# An antibody Fv against a Clostridium LysR-type domain

The surface covered by this binder was mostly helical, mixing leucines, isoleucines and aromatic rings with charged side chains. It belonged to an HTH lysR-type domain-containing protein from Clostridium. Every structure and outcome below was computed rather than measured, so effects on binding are at best plausible predictions.

Target sequence: MTLQQLKYVIEVAERGSMSVAAKSLFIAQPSLSNAIKELEKEIKINIFIRSNKGIRISSEGREFLGYAKQVIKQVLKIWYKPRI

Starting Fv: VH: EVQLVESGGGLVQPGGSLRLSCAASGFSVLDPYMHWVRQAPGKGLEWVASINIDDGDTSYADSVKGRFTISADTSKNTAYLQMNSLRAEDTAVYYCARDRLHIDGSGLSPIMDYWGQGTLVTVSS VL: DIQMTQSPSSLSASVGDRVTITCRASQSIYSYLAWYQQKPGSAPSLLIYSASTLQSGVPSRFSGSRSGTDFTLTISSLQPEDFATYYCQQYYNPYGPTFGQGTKVEIK

Predicted complex (target, then binder):
Amino acid sequence: MTLQQLKYVIEVAERGSMSVAAKSLFIAQPSLSNAIKELEKEIKINIFIRSNKGIRISSEGREFLGYAKQVIKQVLKIWYKPRI
Amino acid sequence: EVQLVESGGGLVQPGGSLRLSCAASGFSVLDPYMHWVRQAPGKGLEWVASINIDDGDTSYADSVKGRFTISADTSKNTAYLQMNSLRAEDTAVYYCARDRLHIDGSGLSPIMDYWGQGTLVTVSS
Amino acid sequence: DIQMTQSPSSLSASVGDRVTITCRASQSIYSYLAWYQQKPGSAPSLLIYSASTLQSGVPSRFSGSRSGTDFTLTISSLQPEDFATYYCQQYYNPYGPTFGQGTKVEIK
Repeated sequence: MTLQQLKYVIEVAERGSMSVAAKSLFIAQPSLSNAIKELEKEIKINIFIRSNKGIRISSEGREFLGYAKQVIKQVLKIWYKPRI
Repeated sequence: EVQLVESGGGLVQPGGSLRLSCAASGFSVLDPYMHWVRQAPGKGLEWVASINIDDGDTSYADSVKGRFTISADTSKNTAYLQMNSLRAEDTAVYYCARDRLHIDGSGLSPIMDYWGQGTLVTVSS
Repeated sequence: DIQMTQSPSSLSASVGDRVTITCRASQSIYSYLAWYQQKPGSAPSLLIYSASTLQSGVPSRFSGSRSGTDFTLTISSLQPEDFATYYCQQYYNPYGPTFGQGTKVEIK
């Protein structure tokens, strides 16, 4: 599991579309889809569920996303937070 | 799609004040950092100030500390630069810039990847 | 503050030339260095981050390298659209990223 995969999953969830997220991330949609699929396989959770109206987030996916956002925000806080 | 639009530049006398605005849209929840970078005519880029829009943490270049204040209004997705006690050396094009969080095999990199078009501030008698 | 010393300040080159621009940091910044291109009347655009990683959509003729505190931007075969000013920027310091003074690449 990588920070890049966590960012990808968060971006897809935020945009609600694989193609919009791929454009926002400056990557090909097949690359984005494959990275998320590898993460889902590793953690044994289907984070996203395809539907007629786009991507839906599973209940397990919502829980995972909550932790994923916290991980990224804490790492970024350490990185950018000014020291006094 | 991220968009940044600066406004509020103009002509001001030394010792005067001016407030710049940066309207932003298309932010990722992971990219809360906003910056002001200035460029004097015919000169290079100079970082001025930064804010974390989520928690309000700020930092300033020594050249503007005590005179400039960066702030944000999250309800409007807008950052501001309040410039007081302006000097001739503050004459520049002021850009707002925003980090994009790059995460790849080389690690985590918060980089100024989004730039506005700039707004000109002229400080002259 | 971390000082970024960029050289040369300007250079003249022809289409097809190999161009090398250097930047030295006043202390170790590891690989936390970005390169930007700026054309007249436009905002800077990102070329390279992490010293050597190309931004998406940047042509492969651009490359970056690091040796200690010395950083190099190379354009392997200069194209007409590459005549611009180039800046290095460190982002190692969380209190504020500083820029080199720039290198203007002009047509000969």

Numbering is sequential along each chain, not by an antibody scheme. A script chose the changes, making each candidate from the best design so far.

## 1. Heavy-chain Asp31Glu and Leu108Met

With heavy-chain Asp31Glu and Leu108Met, the candidate outperformed the starting design in silico, and both changes were kept. The starting Fv had no reliable placement on the target. Now Met108, in CDR-H3, rested against target Val75 and Leu76, while Glu31, in CDR-H1, made no lasting contact. Flexible, nonpolar methionine suits such a patch, although neither change was tested alone.

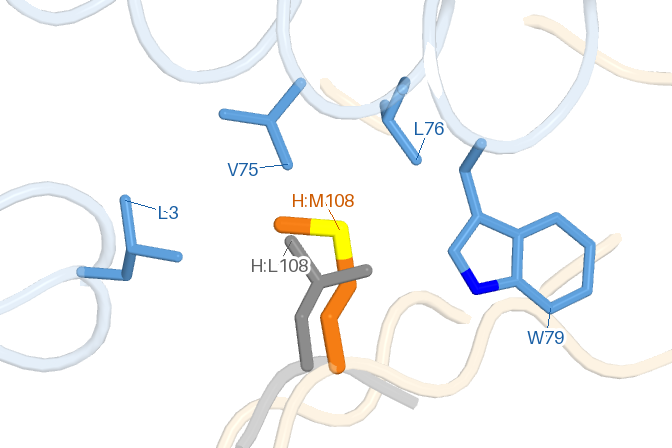
Heavy-chain Leu108Met, with the old side chain gray, the new one orange, and target Leu3, Val75, Leu76 and Trp79 blue. Throughout, dashed lines are the polar contacts of just the one model drawn; some don't hold up in repeat predictions, and the text doesn't count them.

## 2. Heavy-chain Leu101Tyr

The predicted effect of heavy-chain Leu101Tyr was negative, so leucine stayed. This CDR-H3 residue had packed against target Leu76, and with tyrosine the Fv could not be placed with confidence. A larger ring with a polar tip may have fitted that spot poorly.

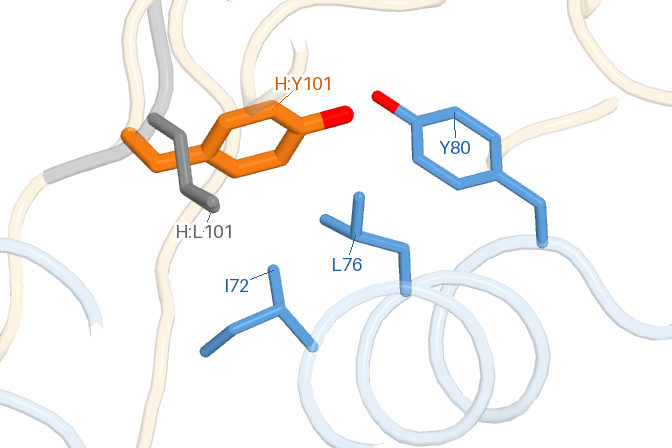
Heavy-chain Leu101Tyr beside target Ile72, Leu76 and Tyr80.

## 3. Light-chain Tyr95Ser

Light-chain Tyr95Ser came out ahead in the prediction and was carried forward. The CDR-L3 tyrosine had lain against target Tyr80, whereas serine held no steady contact, and the Fv shifted. Heavy-chain Val29 traded a backbone hydrogen bond to target Glu14 for packing against target Ile10 and Lys73. Heavy-chain Leu30 left target Ile72 for Glu11, and heavy-chain Tyr33 lost target Tyr80. Removing a bulky ring perhaps let the whole interface settle more comfortably.

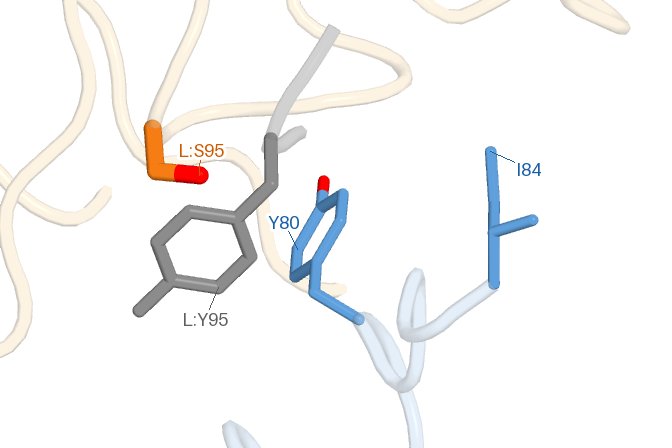
Light-chain Tyr95Ser near target Tyr80 and Ile84.

## 4. Heavy-chain Ser109Ile and light-chain Tyr91Leu

Pairing heavy-chain Ser109Ile with light-chain Tyr91Leu had a strongly negative predicted effect, and the pair was dropped. Tyr91, in CDR-L3, had packed against target Tyr80, which Ser109, in CDR-H3, only grazed. The candidate had no dependable pose, possibly because the smaller leucine left the target ring less supported.

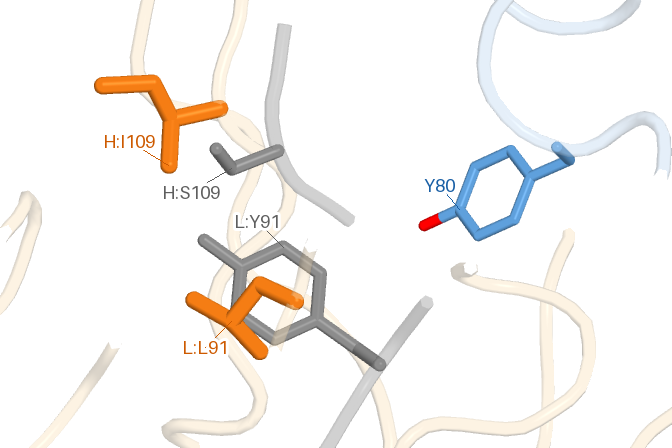
Light-chain Tyr91Leu and heavy-chain Ser109Ile around target Tyr80.

## 5. Heavy-chain Pro110Phe and light-chain Tyr30Gly

Heavy-chain Pro110Phe with light-chain Tyr30Gly underperformed in silico and was not kept. In CDR-H3, phenylalanine retained proline's contacts with target Leu76 and Tyr80 and added Trp79. Light-chain position 30, in CDR-L1, had no stable contact in either form.

CDR-H1 also rearranged. The backbones of heavy-chain Gly26 and Val29 hydrogen-bonded to target Arg15 and Glu14, respectively. Val29 lost target Ile10 and Lys73, and heavy-chain Leu30 exchanged target Glu11 for Ile72. New contacts thus did not guarantee a better design.

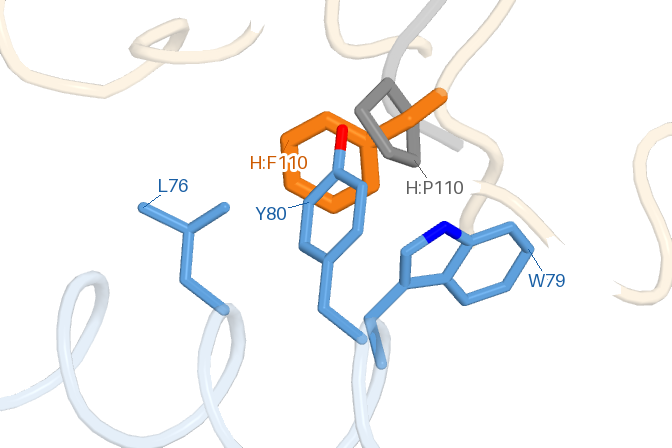
Heavy-chain Pro110Phe with target Leu76, Trp79 and Tyr80.

## 6. Heavy-chain Gly107Ser, Ser109Ile and Pro110Phe

The candidate carrying heavy-chain Gly107Ser, Ser109Ile and Pro110Phe came out behind in the prediction and was discarded. Positions 107 and 109 lost their faint contacts with target Trp79 and Tyr80, respectively, while Phe110 covered target Leu76 and Tyr80 as proline had. CDR-H1 rearranged much as in candidate 5, except that heavy-chain Leu30 lost target Lys7 instead of Glu11. The three larger side chains found no new partners.

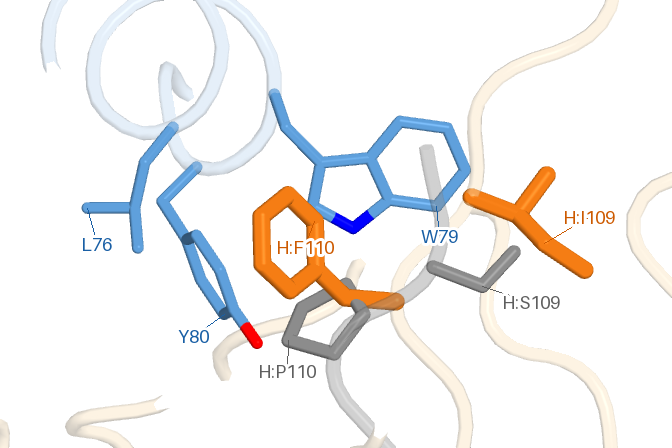
Heavy-chain Pro110Phe and Ser109Ile near target Leu76, Trp79 and Tyr80.

## 7. Heavy-chain Pro110Phe

Heavy-chain Pro110Phe alone underperformed by a wide margin in silico, so proline remained. Its packing against target Leu76 and Tyr80 gave way to an uncertain pose. With its neighbors unchanged, the loop may have lacked room for the ring or missed proline's rigidity.

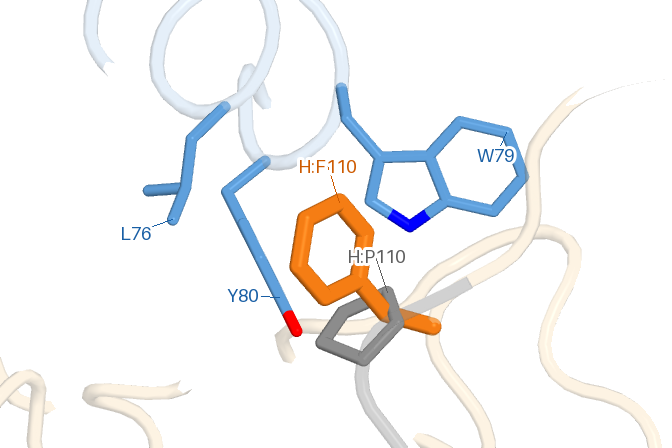
Heavy-chain Pro110Phe beside target Leu76, Trp79 and Tyr80.

## 8. Heavy-chain Ser109Ile and Pro110Phe, light-chain Ser31Asn

For heavy-chain Ser109Ile and Pro110Phe with light-chain Ser31Asn, the predicted effect was negative, and none was retained. Ile109 and Phe110 both reached target Trp79, and Phe110 preserved the contacts with target Leu76 and Tyr80. Light-chain position 31 remained without a steady partner, and CDR-H1 rearranged as in candidate 5. Again, extra packing against the tryptophan was not enough.

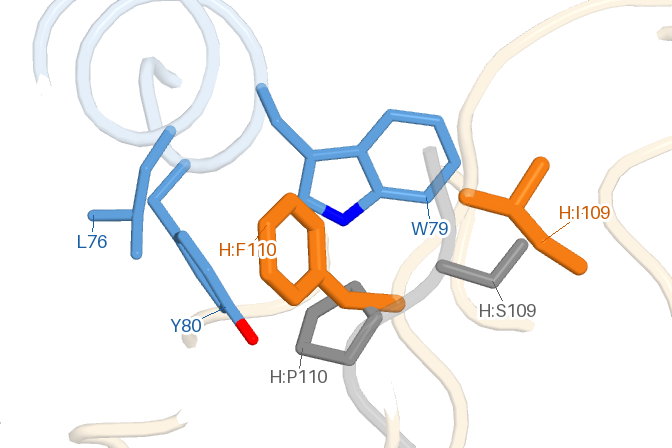
Heavy-chain Pro110Phe and Ser109Ile with target Leu76, Trp79 and Tyr80.

## 9. Light-chain Tyr30Gly

By itself, light-chain Tyr30Gly came out behind in the prediction and was dropped. Neither residue engaged the target steadily. Elsewhere, light-chain Tyr32 lost target Tyr80 and heavy-chain Leu30 lost target Glu11, although heavy-chain Leu101 gained target Leu76. Glycine may have loosened CDR-L1, unsettling nearby Tyr32.

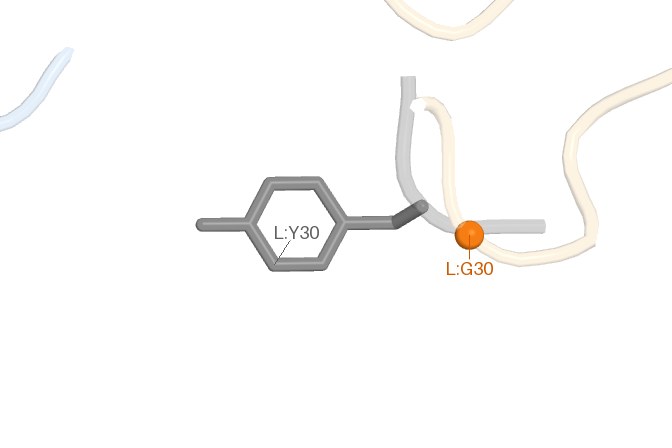
Light-chain Tyr30Gly, with no target residue near enough to draw.

## 10. Heavy-chain Leu30Phe and Met108Phe, light-chain Asn93Asp

Heavy-chain Leu30Phe and Met108Phe, combined with light-chain Asn93Asp, fell far behind in the prediction and were discarded. Leu30 had packed against target Lys7, Ile10 and Glu11. Met108 had covered target Val75 and Leu76, its backbone hydrogen-bonding to Tyr80, while Asn93 had no steady partner. No reliable pose remained. Rigid rings may have suited these aliphatic positions poorly, but the new charge could also have mattered.

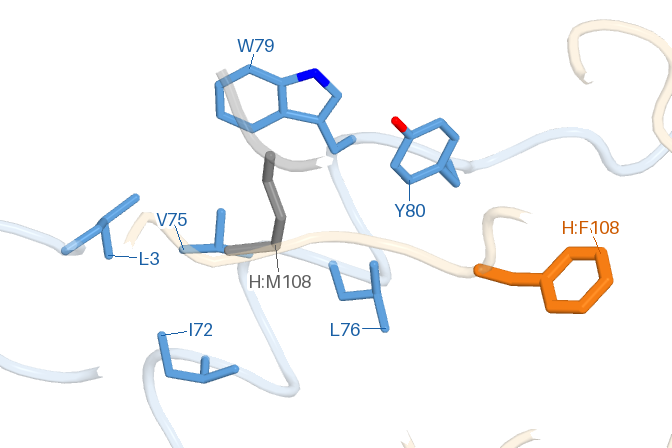
Heavy-chain Met108Phe, laid onto the earlier pose, among target residues including Val75, Leu76, Trp79 and Tyr80.

## 11. Heavy-chain Ser28Arg, Pro32Tyr and Ser109Met

The predicted effect of heavy-chain Ser28Arg, Pro32Tyr and Ser109Met was strongly negative, and all were dropped. Ser28 had hydrogen-bonded to target Glu14, Pro32 had rested on target Leu76, and Ser109 had brushed target Tyr80. Although arginine can pair with glutamate, the placement became uncertain, perhaps because the larger side chains crowded the interface.

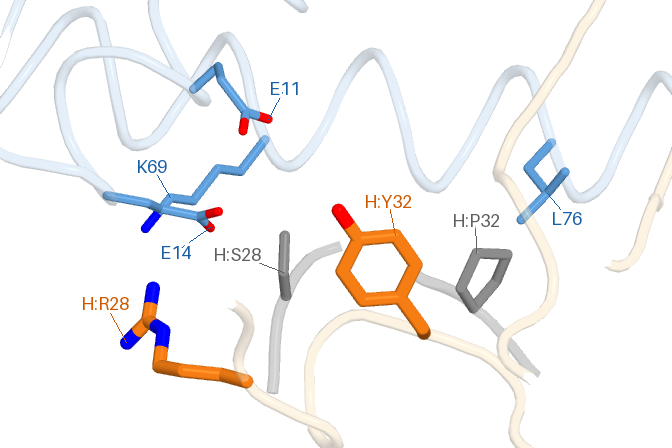
Heavy-chain Pro32Tyr and Ser28Arg, overlaid on the earlier pose, with target Glu11, Glu14, Lys69 and Leu76.

## 12. Light-chain Tyr32His

Light-chain Tyr32His underperformed the best design so far in silico, so tyrosine stayed. Both rings packed against target Trp79 and Tyr80, but the hydrogen bond moved from Trp79 to Tyr80. Heavy-chain Arg100 also gained contact with target Phe26. Tyrosine's longer reach may have served this aromatic pair better.

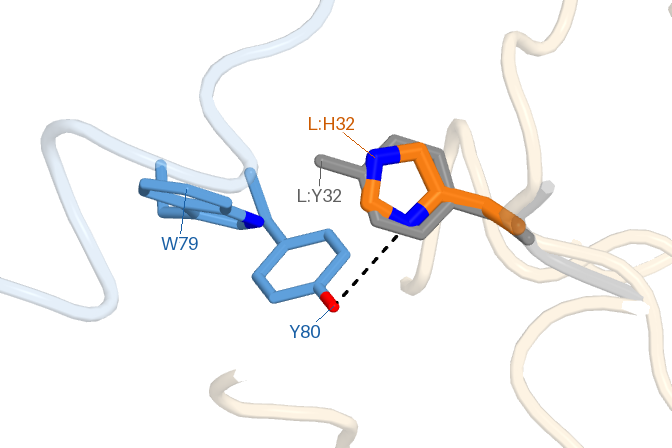
Light-chain Tyr32His beside target Trp79 and Tyr80.

## 13. Heavy-chain Leu30Ile, Asp57Gln and Arg100Gly

With heavy-chain Leu30Ile, Asp57Gln and Arg100Gly, the candidate came out far behind in the prediction and was set aside. It lacked a trustworthy pose. Arg100, in CDR-H3, had hydrogen-bonded to target Ser24, though it lay near the like charges of target Lys7 and Arg15. Glycine removed that side chain, while isoleucine's branching may have disturbed the packing of position 30 around target Ile10. Asp57, in CDR-H2, had made no steady contact. The individual effects could not be separated.

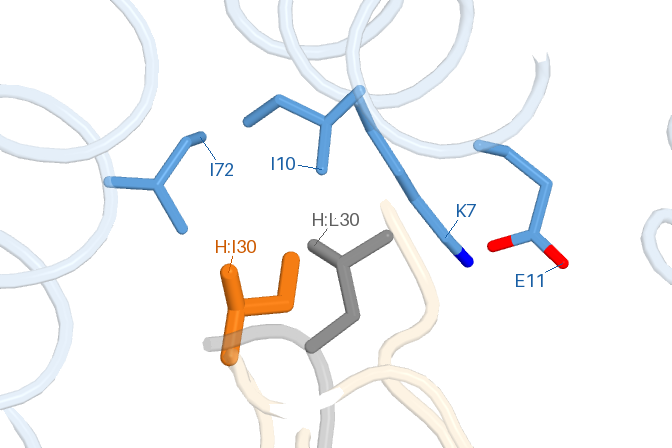
Heavy-chain Leu30Ile among target Lys7, Ile10, Glu11 and Ile72.

## 14. Heavy-chain Pro110Ala and light-chain Asn93Asp

Heavy-chain Pro110Ala with light-chain Asn93Asp greatly underperformed in silico and was not kept. The Fv could no longer be placed reliably. Alanine offered less surface than proline for target Leu76 and Tyr80, a plausible cost. However, the CDR-L3 aspartate, shared with candidate 10, could also have contributed.

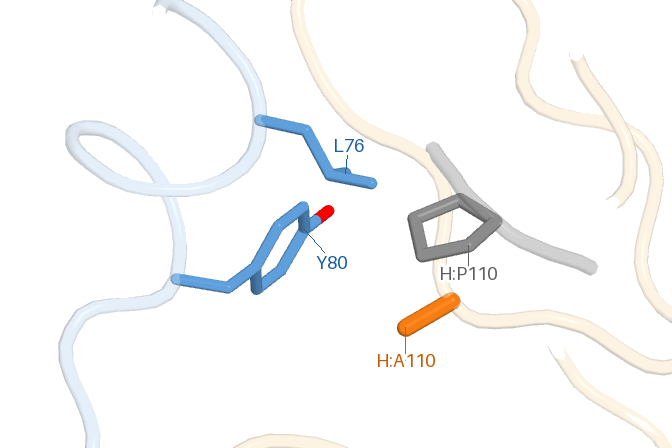
Heavy-chain Pro110Ala, superimposed on the earlier pose, with target Leu76 and Tyr80.

## 15. Heavy-chain Asn52Tyr, Leu101Phe and Met108Phe

Together, heavy-chain Asn52Tyr, Leu101Phe and Met108Phe had a large negative predicted effect and were discarded. Asn52, in CDR-H2, had lacked a steady contact, Leu101 had hydrogen-bonded through its backbone to target Lys7, and Met108 had covered target Val75 and Leu76. The pose became uncertain, as in candidates 2 and 10, suggesting that rings fitted poorly at position 101, position 108 or both.

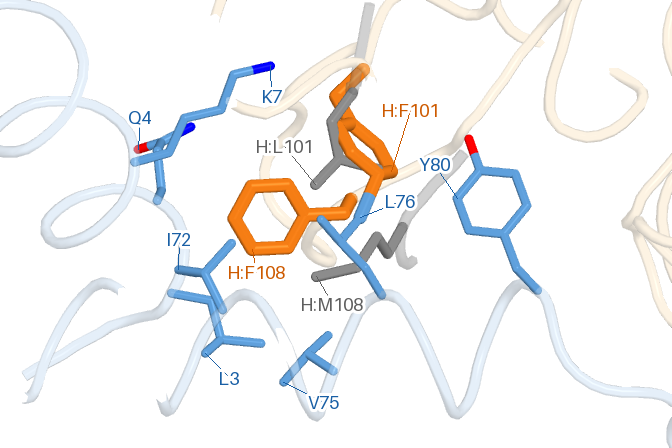
Heavy-chain Met108Phe and Leu101Phe among target residues including Lys7, Val75, Leu76 and Tyr80.

## 16. Heavy-chain Ser109Ile and Pro110Phe, light-chain Tyr91Leu

Heavy-chain Ser109Ile and Pro110Phe with light-chain Tyr91Leu came out far ahead in the prediction, and all were kept. Phe110 took over proline's packing against target Leu76 and Tyr80. Leu91 only grazed Tyr80, where tyrosine had packed, and Ile109 touched it as lightly as serine had. CDR-H1 gained backbone hydrogen bonds to target Glu14 and Arg15 and packing against Ile72, but candidate 6 showed the same gains and losses, so these alone did not explain the result.

The changes were those of candidates 4 and 7 combined, each of which had fallen far behind. One reading is that shrinking light-chain position 91 made room for heavy-chain Phe110, which in turn replaced the ring lost beside target Tyr80.

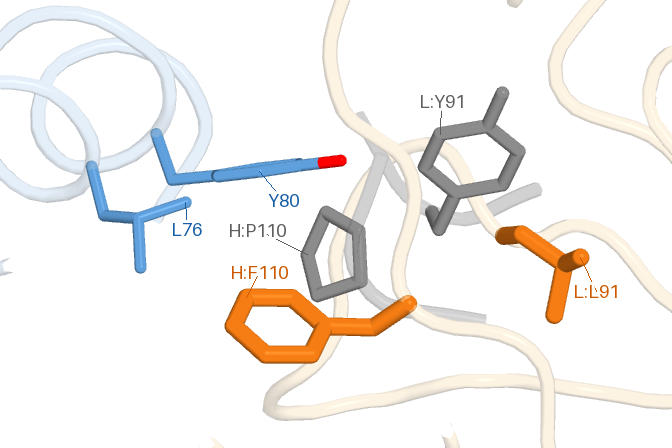
Heavy-chain Pro110Phe and light-chain Tyr91Leu with target Leu76 and Tyr80.

## What the predictions favored

Candidate 16 was the best overall, far outperforming the starting Fv in silico with a confidently predicted interface. It carried heavy-chain Asp31Glu, Leu108Met, Ser109Ile and Pro110Phe, and light-chain Tyr91Leu and Tyr95Ser.

Final Fv: VH: EVQLVESGGGLVQPGGSLRLSCAASGFSVLEPYMHWVRQAPGKGLEWVASINIDDGDTSYADSVKGRFTISADTSKNTAYLQMNSLRAEDTAVYYCARDRLHIDGSGMIFIMDYWGQGTLVTVSS VL: DIQMTQSPSSLSASVGDRVTITCRASQSIYSYLAWYQQKPGSAPSLLIYSASTLQSGVPSRFSGSRSGTDFTLTISSLQPEDFATYYCQQLYNPSGPTFGQGTKVEIK

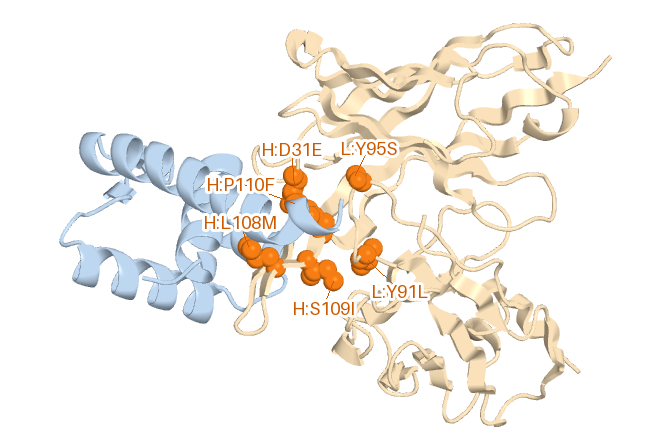
The whole final complex, with the target pale blue, the binder pale orange and the changed side chains as orange spheres.

The predictions favored a nonpolar CDR-H3 centered on target Leu76. Aliphatic heavy-chain Leu101 and flexible Met108 met that residue alongside aromatic Phe110, while heavy-chain Ile103 covered target Leu3, Gln4 and Lys7. In CDR-H1, Leu30 packed against target Ile10, Ile72 and Lys73, and small, polar Ser28 and the nearby backbone supplied hydrogen bonds to target Glu14 and Arg15.

In the light chain, they favored tyrosine at 32, hydrogen-bonding to target Trp79 and Arg83, tyrosine over glycine at 30, and a small serine at 95. Light-chain residues 92 to 95 lay along target Tyr80, Arg83 and Ile84. Light-chain Gln55 and Ser56 joined heavy-chain Arg100 around target Phe26.

The predictions argued against a ring at heavy-chain 101 and, on the weaker evidence of combined changes, against rings at heavy-chain 30 and 108 or aspartate at light-chain 93. Around target Tyr80 they favored changing neighbors together: heavy-chain Phe110 came out ahead only when accompanied by heavy-chain Ile109 and light-chain Leu91.